The starting design was a 116-residue nanobody modelled against a thioredoxin-like fold domain-containing protein.

Target: MDISVIKASLVNDFNGIKIGSDDAPKKIIEFMNLRCPYCKQWFEDSRTVLDQAVADGKVQRIIKLLDKDKISLQRGNVMHEYIRPDSDQALIQIQQAYDTQDIWGDFELEDVANYAENTLHFEQQANRELQQEIRNEAEQANIKFVPTVVIGEHIFDESIDEATLTSYLTE

Starting nanobody: QVQLVESGGGLVQPRGSLRLSCAASGFTSSILGTSWYRQAPGKEREMVSTIDFFDGETNYSDSVKGRFTISRDNAKNTVYLHMNSLKPEDTAVYYCNARRGFRSPWGQGTQVTVSS

The two are predicted to dock like this:
Amino acid sequence: MDISVIKASLVNDFNGIKIGSDDAPKKIIEFMNLRCPYCKQWFEDSRTVLDQAVADGKVQRIIKLLDKDKISLQRGNVMHEYIRPDSDQALIQIQQAYDTQDIWGDFELEDVANYAENTLHFEQQANRELQQEIRNEAEQANIKFVPTVVIGEHIFDESIDEATLTSYLTE
Amino acid sequence: QVQLVESGGGLVQPRGSLRLSCAASGFTSSILGTSWYRQAPGKEREMVSTIDFFDGETNYSDSVKGRFTISRDNAKNTVYLHMNSLKPEDTAVYYCNARRGFRSPWGQGTQVTVSS
């Protein structure tokens, strides 16, 4: 993706699902959609490195579930309504959603909601204000693609190599 | 493992056409999309075109939009870059990249030279 058009200074560090200490010296901000296969890959590839960095107190993760108008991603927007934005349970729910993505990812939108409730046993959250804030933030920062990951002045997607990611977490 | 081999480069006259191929082998079911990049001498590698395998969406840089077309042949595990209306500015080594997260391999590259 063309990162030269992204305005990282307009990305905030207070909205989203926070994992780790607010006092961590670095924030890694992750714009993701639960229907995006690239976001699934990022979440899974980065898990061990990020879990260790969080446990070490080096970074706080801020996951921003971004609603997308693109028809192929709209099922993710429905699933976003079912993720607890203020608990460690959020990572478990996100993993469960990605593990089953091939099942619900092509359902009609109502059937995605039914799947979240009746099969995954998720509860619908009052997330509409947060979802709209994240949409507005992404639009203002010119973030058009997911995943888009920001740490300091660095902007990248899921294709980053692990050594480079590790370098960004420790610099 | 996934390996990529580019082919189809060569010397061409201005306004000419070429078709580049990016053939994938190995665990090709793990590939989520393919991108074409190019690098001219002394310049940074730049994105040319992308294709997403999950929905078929294609993207193009402004410098090639309307002249280049990316396509996929699933049966052959091959992605093509159809280049028309070639200009001297298109002279570069062309690389494909198979998007599969941290382990997104590159091909060795194929030279395209458009005579001036």
């Amino acid at each position: 993706m063309d990162i030269s058009v992204i305005k990282a200074s307009l990305v905030n560090d207070f909205n989203g699902i926070k994992i780790g200490s607010d006092d961590a010296p670095k924030k890694i901000i992750e714009f993701m959609n639960l229907r995006c296969p690239y976001c699934k890959q990022w979440f899974e590839d980065s898990r061990t490195v990020l879990d260790q960095a969080v446990a070490d107190g080096k970074v706080q993760r801020i996951i921003k579930l971004l609603d997308k108008d693109k028809i192929s991603l709209q099922r993710g927007n429905v699933m976003h309504e079912y993720i607890r934005p203020d608990s460690d349970q959020a990572l478990i729910q996100i993993q469960q959603a990605y593990d089953t993505q091939d099942i619900w990812g092509d359902f009609e939108l109502e059937d995605v909601a039914n799947y979240a409730e009746n099969t995954l046993h998720f509860e619908q959250q009052a997330n509409r204000e947060l979802q709209q804030e994240i949409r507005n933030e992404a639009e203002q920062a010119n973030i058009k693609f997911v995943p888009t990951v920001v740490i300091g002045e660095h902007i990248f997607d899921e294709s980053i190599d692990e050594a480079t990611l590790t370098s960004y977490l420790t610099e | 493992q996934v390996q990529l081999v580019e082919s189809g480069g060569g010397l061409v006259q201005p306004r000419g056409s070429l078709r580049l191929s990016c053939a994938a082998s190995g665990f090709t079911s793990s590939i989520l999309g393919t991108s074409w990049y190019r690098q001219a001498p002394g310049k940074e590698r730049e994105m040319v075109s992308t294709i997403d395998f999950f929905d078929g969406e294609t993207n193009y840089s402004d410098s090639v939009k309307g002249r280049f077309t990316i396509s996929r042949d699933n049966a052959k595990n091959t992605v093509y870059l159809h280049m028309n209306s070639l200009k001297p500015e298109d002279t570069a080594v062309y690389y494909c990249n198979a998007r599969r997260g941290f382990r997104s391999p590159w091909g060795q590259g194929t030279q395209v030279t458009v005579s001036s």

All structures and outcomes here came from computation, so each shift in binding is a prediction and none was measured. Residues are numbered sequentially along each chain, with no antibody numbering scheme.

The nanobody sat with all three CDR loops on the target. In CDR1, Leu32 lay against the target's Pro37, Tyr38 and Gln41. In CDR2, Phe54 touched the target's Pro37, Tyr38 and Leu73, while Asp52, Asp55 and Glu57 gathered around its Lys70. In CDR3, Arg99 reached the target's Asp157 and Glu158, and Phe102 rested among residues from the helices nearby. Each mutant was made from, and compared with, the best design so far, called the incumbent.

The first mutant was Phe102Asn, in CDR3. The phenyl ring had contacted the target's Trp42, Asp45, Ser46, Ile160, Glu162 and Leu165, and the residue's backbone had hydrogen-bonded to Asp45. Predicted binding was far weaker, and the starting design stayed. The model could not place this mutant reliably, so its contacts were unknown. A small polar amide was probably a poor substitute on a patch lined by tryptophan, isoleucine and leucine.

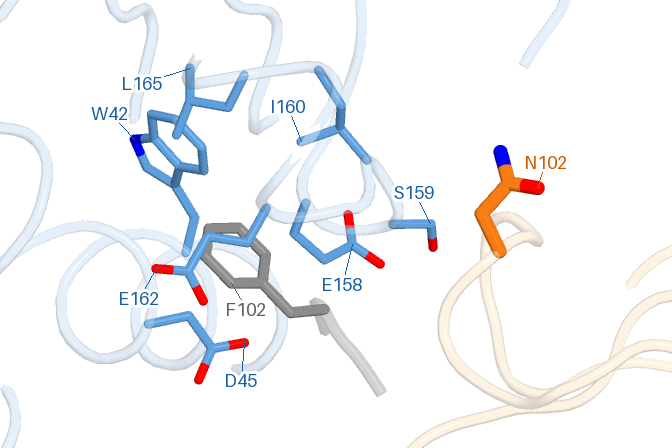
Phe102Asn laid onto the earlier pose, with the old side chain in gray, the new one in orange and target residues, including Trp42, Ile160 and Leu165, in blue. The close-ups each come from a single predicted structure, whose polar contacts are dashed; only those that persist from model to model count as bonds in the text.

Arg99Asn changed the CDR3 residue that had leaned on the target's Tyr38 and formed salt bridges with its Asp157 and Glu158. By the model, this mutant was much less likely to bind, and it was dropped. Again no trustworthy pose emerged. Asparagine is shorter than arginine and uncharged, so it presumably could neither reach nor balance the acidic pair.

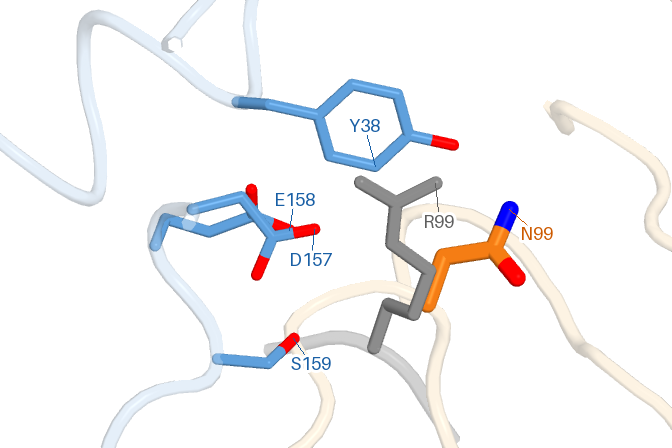
Arg99Asn laid onto the earlier pose, beside the target's Tyr38, Asp157 and Glu158.

Ser104Asn altered a CDR3 residue that had only grazed the target's Ser159. The mutant was expected to be a weaker binder and was not kept. Asn104 also grazed Ser159, and the differences lay in CDR2: Asp52 lost its salt bridge to the target's Lys70, Asp55 no longer pressed against Ser72, and Phe54 picked up Arg35. The larger side chain may have shifted how the nanobody sat, though the local contacts did not show how.

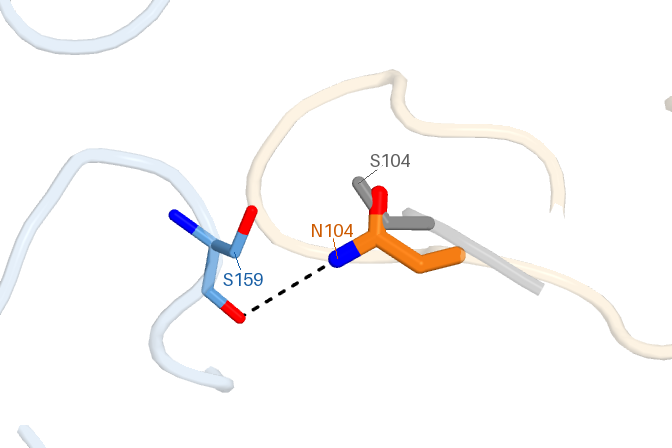
Ser104Asn and the target's Ser159.

Phe54Trp enlarged the CDR2 ring that had rested on the target's Pro37, Tyr38 and Leu73. Predicted binding was stronger, and this mutant became the incumbent. Trp54 kept Pro37 and Tyr38 but not Leu73, and the nanobody's Leu32 lost a backbone hydrogen bond to Tyr38, so the contacts alone did not explain the gain. Proline and tyrosine both stack well against aromatic rings, and the broader indole may have covered them better.

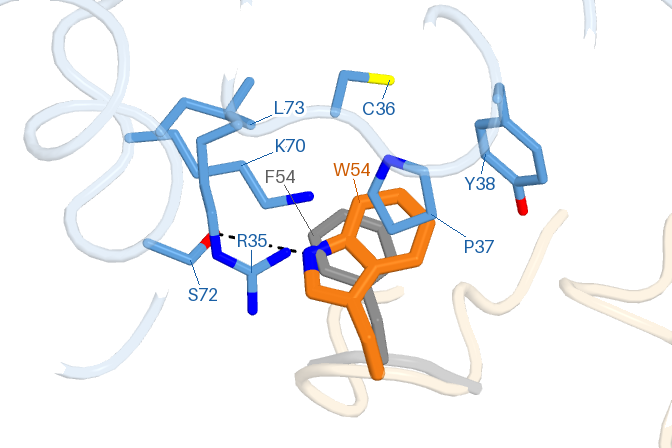
Phe54Trp with nearby target residues, including Pro37, Tyr38 and Leu73.

On the Trp54 background, Ser104Thr added a methyl group to the serine at the edge of the target's Ser159. The change was predicted to be very harmful and was discarded. The model found no dependable pose, leaving no contacts to explain so large an effect. Since asparagine had also fared poorly, this position may have had little room for anything bigger than serine.

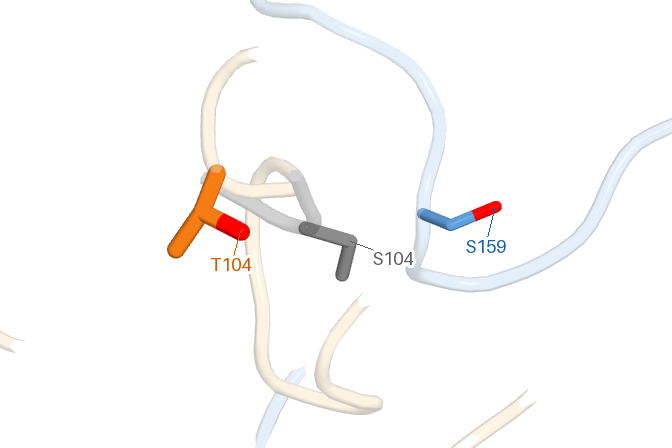
Ser104Thr shown with the target's Ser159.

Asn97His replaced a residue at the base of CDR3 that had also just brushed the target's Ser159. This change was expected to enhance affinity, and the incumbent now carried Trp54 and His97. The histidine made the same faint contact, so the interface offered no clear explanation. An effect on how the loop was supported was possible, but only a guess.

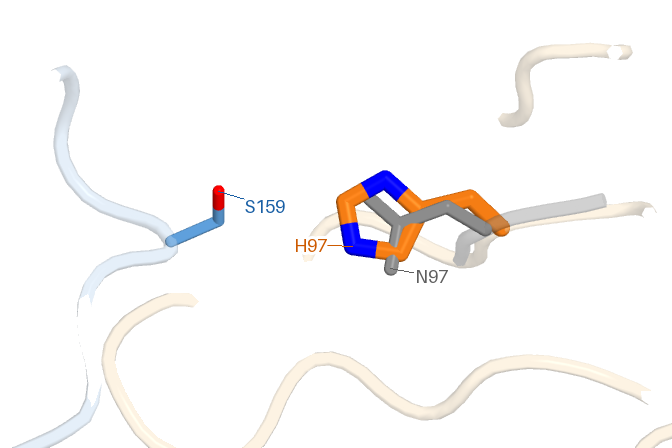
Asn97His near the target's Ser159.

Asp52Glu lengthened a CDR2 side chain that had lain against the target's Tyr38, hydrogen-bonded to it and formed a salt bridge with Lys70. The model rated the mutant less likely to bind, so the incumbent stood. Glu52 still touched Tyr38 but made neither polar interaction. A hydrogen bond that the incumbent made from framework Tyr37 to the backbone of the target's Met1 also disappeared. With the charge unchanged, the likely trouble was geometry: an extra methylene carried the carboxylate out of position.

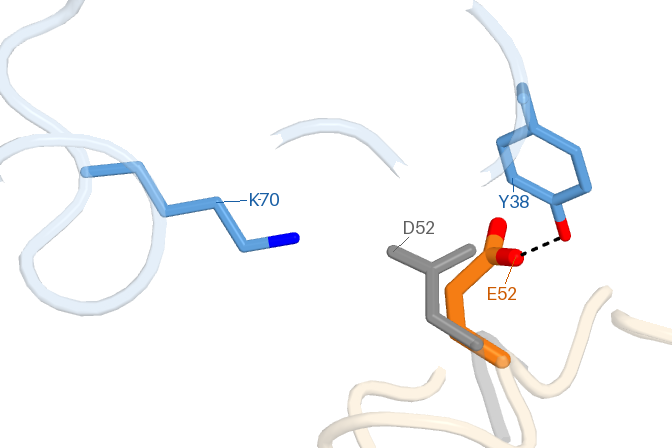
Asp52Glu with the target's Tyr38 and Lys70.

Asp52Phe put an aromatic ring in place of the same aspartate, the partner of the target's Tyr38 and Lys70. It was expected to reduce affinity sharply and was rejected. Phe52 lay against Tyr38 with no hydrogen bond or salt bridge. The nanobody's Leu32 regained its backbone bond to Tyr38, but Arg99 came off that ring and the link from framework Tyr37 to the target's Met1 was lost. Nonpolar contact apparently could not stand in for a short, well-placed acid.

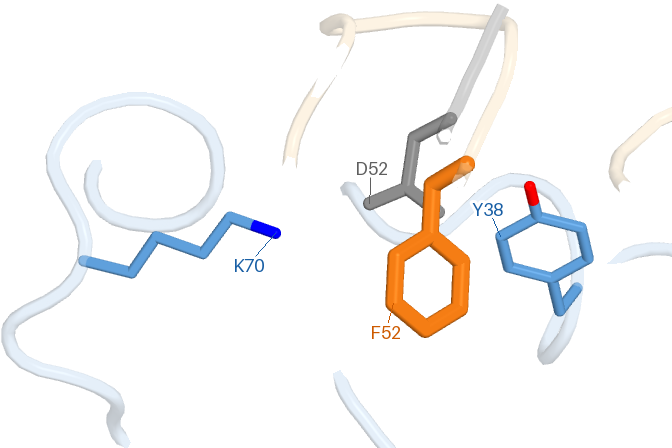
Asp52Phe beside the target's Tyr38 and Lys70.

Arg100Thr removed a positive charge from CDR3, where the arginine had made only glancing contact with the target's Gln41 and Asp45. Predicted binding was about the same, and the incumbent was retained. Thr100 skimmed the same residues. Although an acid was nearby, the arginine had formed no salt bridge, which probably left little to lose.

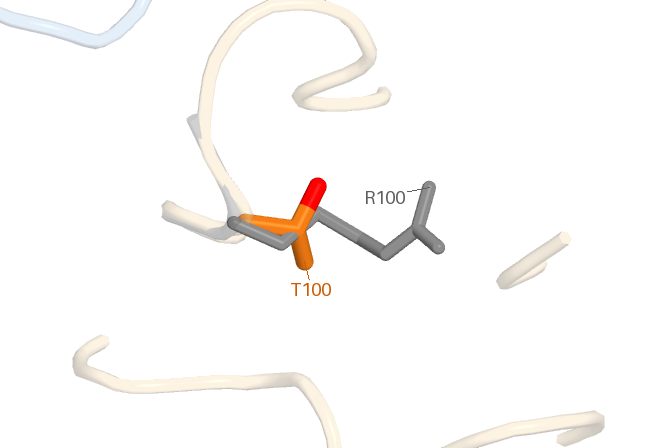
Arg100Thr, with no target residue close enough to be drawn.

Arg100Leu offered a hydrophobic replacement for that arginine on the fringe of the target's Gln41 and Asp45. The change was predicted to be harmless but brought no advantage, so Arg100 remained. Leucine hardly touched those residues either. The similar results for charged, polar and nonpolar side chains suggested that this one contributed little to the interface.

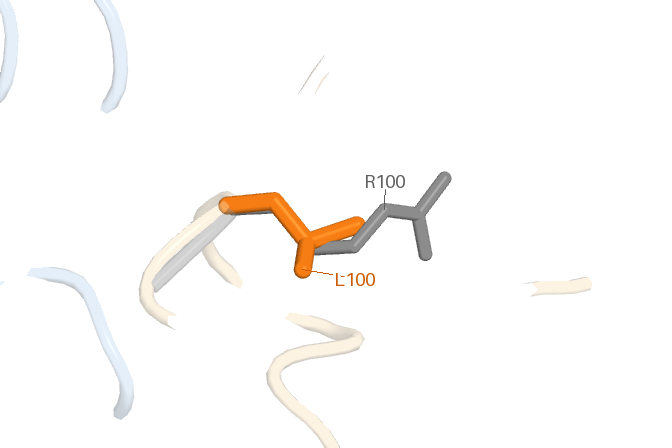
Arg100Leu, with no target residue within drawing range.

Asp55Thr changed the CDR2 aspartate that had paired with the target's Lys70 and hydrogen-bonded to its Ser72. This mutant was expected to be a much weaker binder and was set aside. Thr55 kept only a faint contact with Ser72, and the nanobody's Asp52 lost its own salt bridge to Lys70, although Leu32 recovered its backbone bond to the target's Tyr38. The aspartates seemed to work together, so that removing one loosened the other's hold on the lysine.

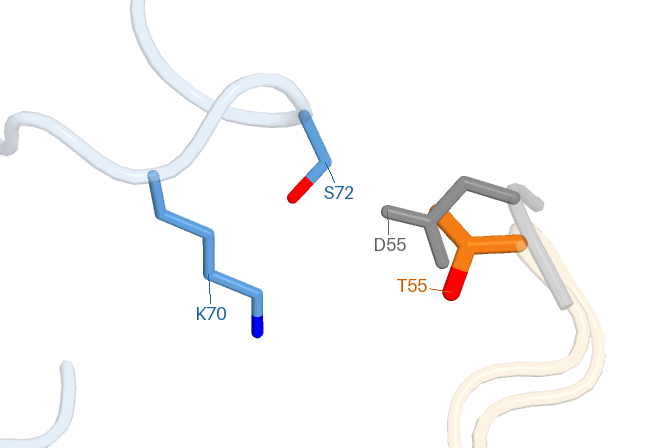
Asp55Thr with the target's Lys70 and Ser72.

Arg99Leu placed a nonpolar side chain where arginine had spanned the target's Tyr38, Asp157 and Glu158. Predicted binding fell steeply, and the incumbent held. Leu99 preserved the contact with Tyr38 but could form no salt bridges. The nanobody also lost the bonds from Phe102 to the target's Asp45 and from Tyr37 to its Met1, along with the incumbent's close fit of Ser104 against Ser159. Taken with the asparagine result, this pointed to a long, positively charged side chain as an anchor for CDR3.

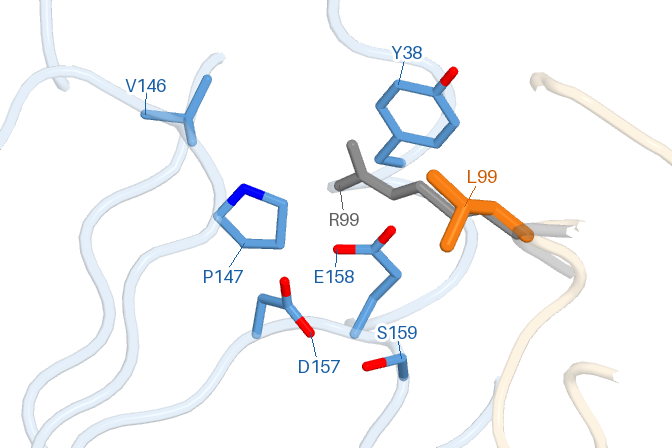
Arg99Leu among target residues including Tyr38, Asp157 and Glu158.

Phe102Leu exchanged the ring lying on the target's Trp42, Asp45, Ser46, Ile160, Glu162 and Leu165 for a smaller aliphatic group. The change was predicted to be harmful and was not adopted. Leu102 kept the backbone bond to Asp45, still touched Asp45, Ile160, Glu162 and Leu165, and added a backbone-to-backbone hydrogen bond with Glu158. It no longer reached Trp42 or Ser46. Hydrophobic character probably spared it the larger penalty seen with asparagine, but covering the whole patch seemed to take the ring.

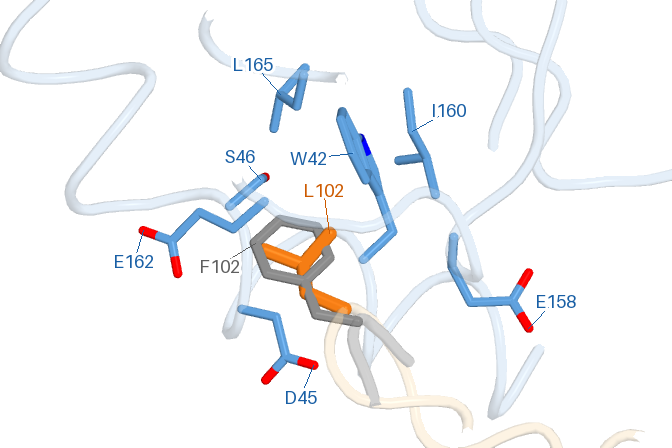
Phe102Leu with surrounding target residues, including Trp42, Ser46, Ile160 and Leu165.

Trp54Gly removed the CDR2 side chain that had covered the target's Pro37 and Tyr38. The mutant was far less likely to bind, by the model, and Trp54 stayed. Gly54 made no lasting contact, and its neighbours suffered too: Asp52 lost its salt bridge to the target's Lys70, Asp55 its hydrogen bond to Ser72, and Glu57 its packing against Lys70. The ring may have steadied the whole loop on the target, and glycine's flexibility could have added to the loss.

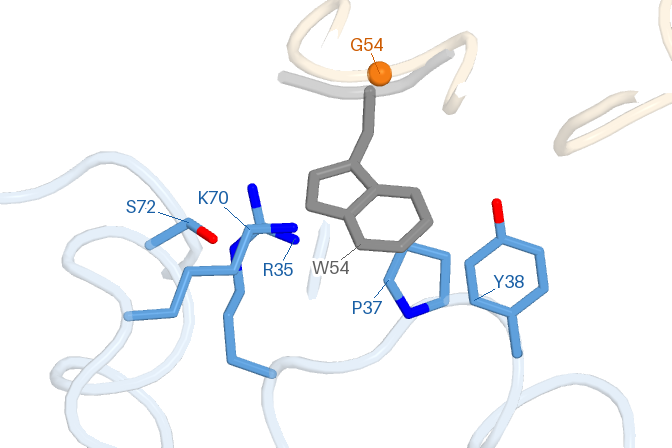
Trp54Gly with target residues including Pro37, Tyr38, Lys70 and Ser72.

Gly101Asp introduced a side chain into CDR3 where glycine had lightly touched the target's Gln41, Asp45, Glu158 and Ser159. A large reduction in affinity was expected, and glycine was kept. Asp101 pressed against Gln41 and brought its negative charge close to Asp45. The nanobody's Arg99 lost its salt bridge to the target's Asp157, Phe102 came away from Leu165, and Ser104 from Ser159. Charge repulsion was a likely cause, though crowding or the loss of glycine's backbone freedom could also have displaced the loop.

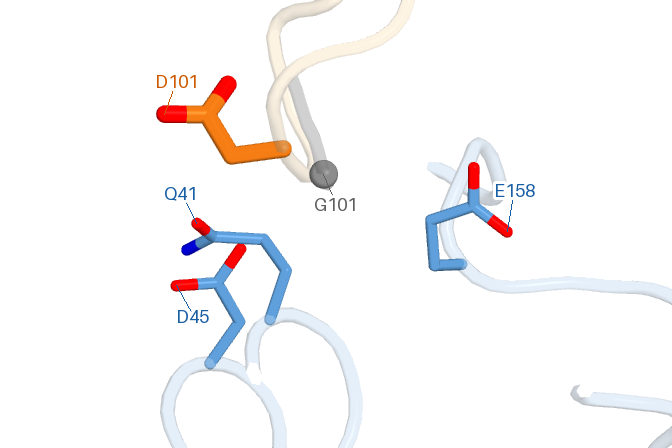
Gly101Asp with the target's Gln41, Asp45 and Glu158.

The best design overall was Phe54Trp + Asn97His. Its predicted binding was stronger than that of the starting design, and its interface was modelled with confidence.

Final nanobody: QVQLVESGGGLVQPRGSLRLSCAASGFTSSILGTSWYRQAPGKEREMVSTIDFWDGETNYSDSVKGRFTISRDNAKNTVYLHMNSLKPEDTAVYYCHARRGFRSPWGQGTQVTVSS

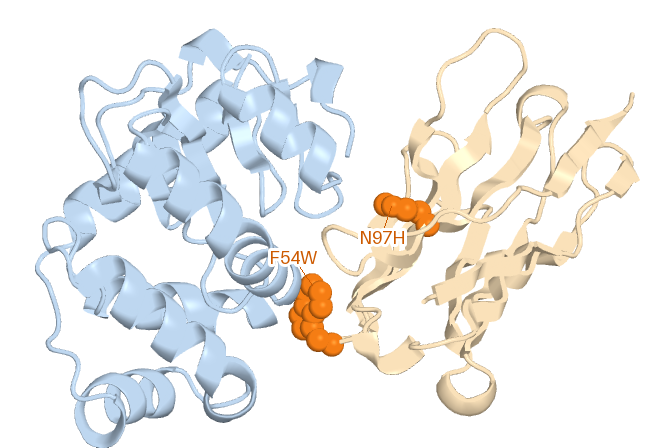
The whole final complex, with the target in pale blue, the nanobody in pale orange and the side chains that differ from the start as orange spheres.

The predictions favored a binder with an aromatic anchor in both CDR2 and CDR3, each accompanied by charges that complemented the target. In CDR2, that meant a large ring at position 54, preferably tryptophan, over the target's Pro37 and Tyr38, with aspartates at 52 and 55 engaging its Lys70, Tyr38 and Ser72. In CDR3, it meant arginine at 99 for the target's Asp157 and Glu158, and phenylalanine at 102 for the patch around its Trp42, Ile160 and Leu165. Histidine was preferred to asparagine at 97 for unclear reasons, and position 100 accepted both replacements tried. The nanobody's Leu32, Tyr37 and Glu57 also made contacts but were never varied. The predictions argued against shrinking either aromatic anchor, removing the charge at 52, 55 or 99, lengthening Asp52, enlarging Ser104, or placing an acid at 101 beside the target's Asp45.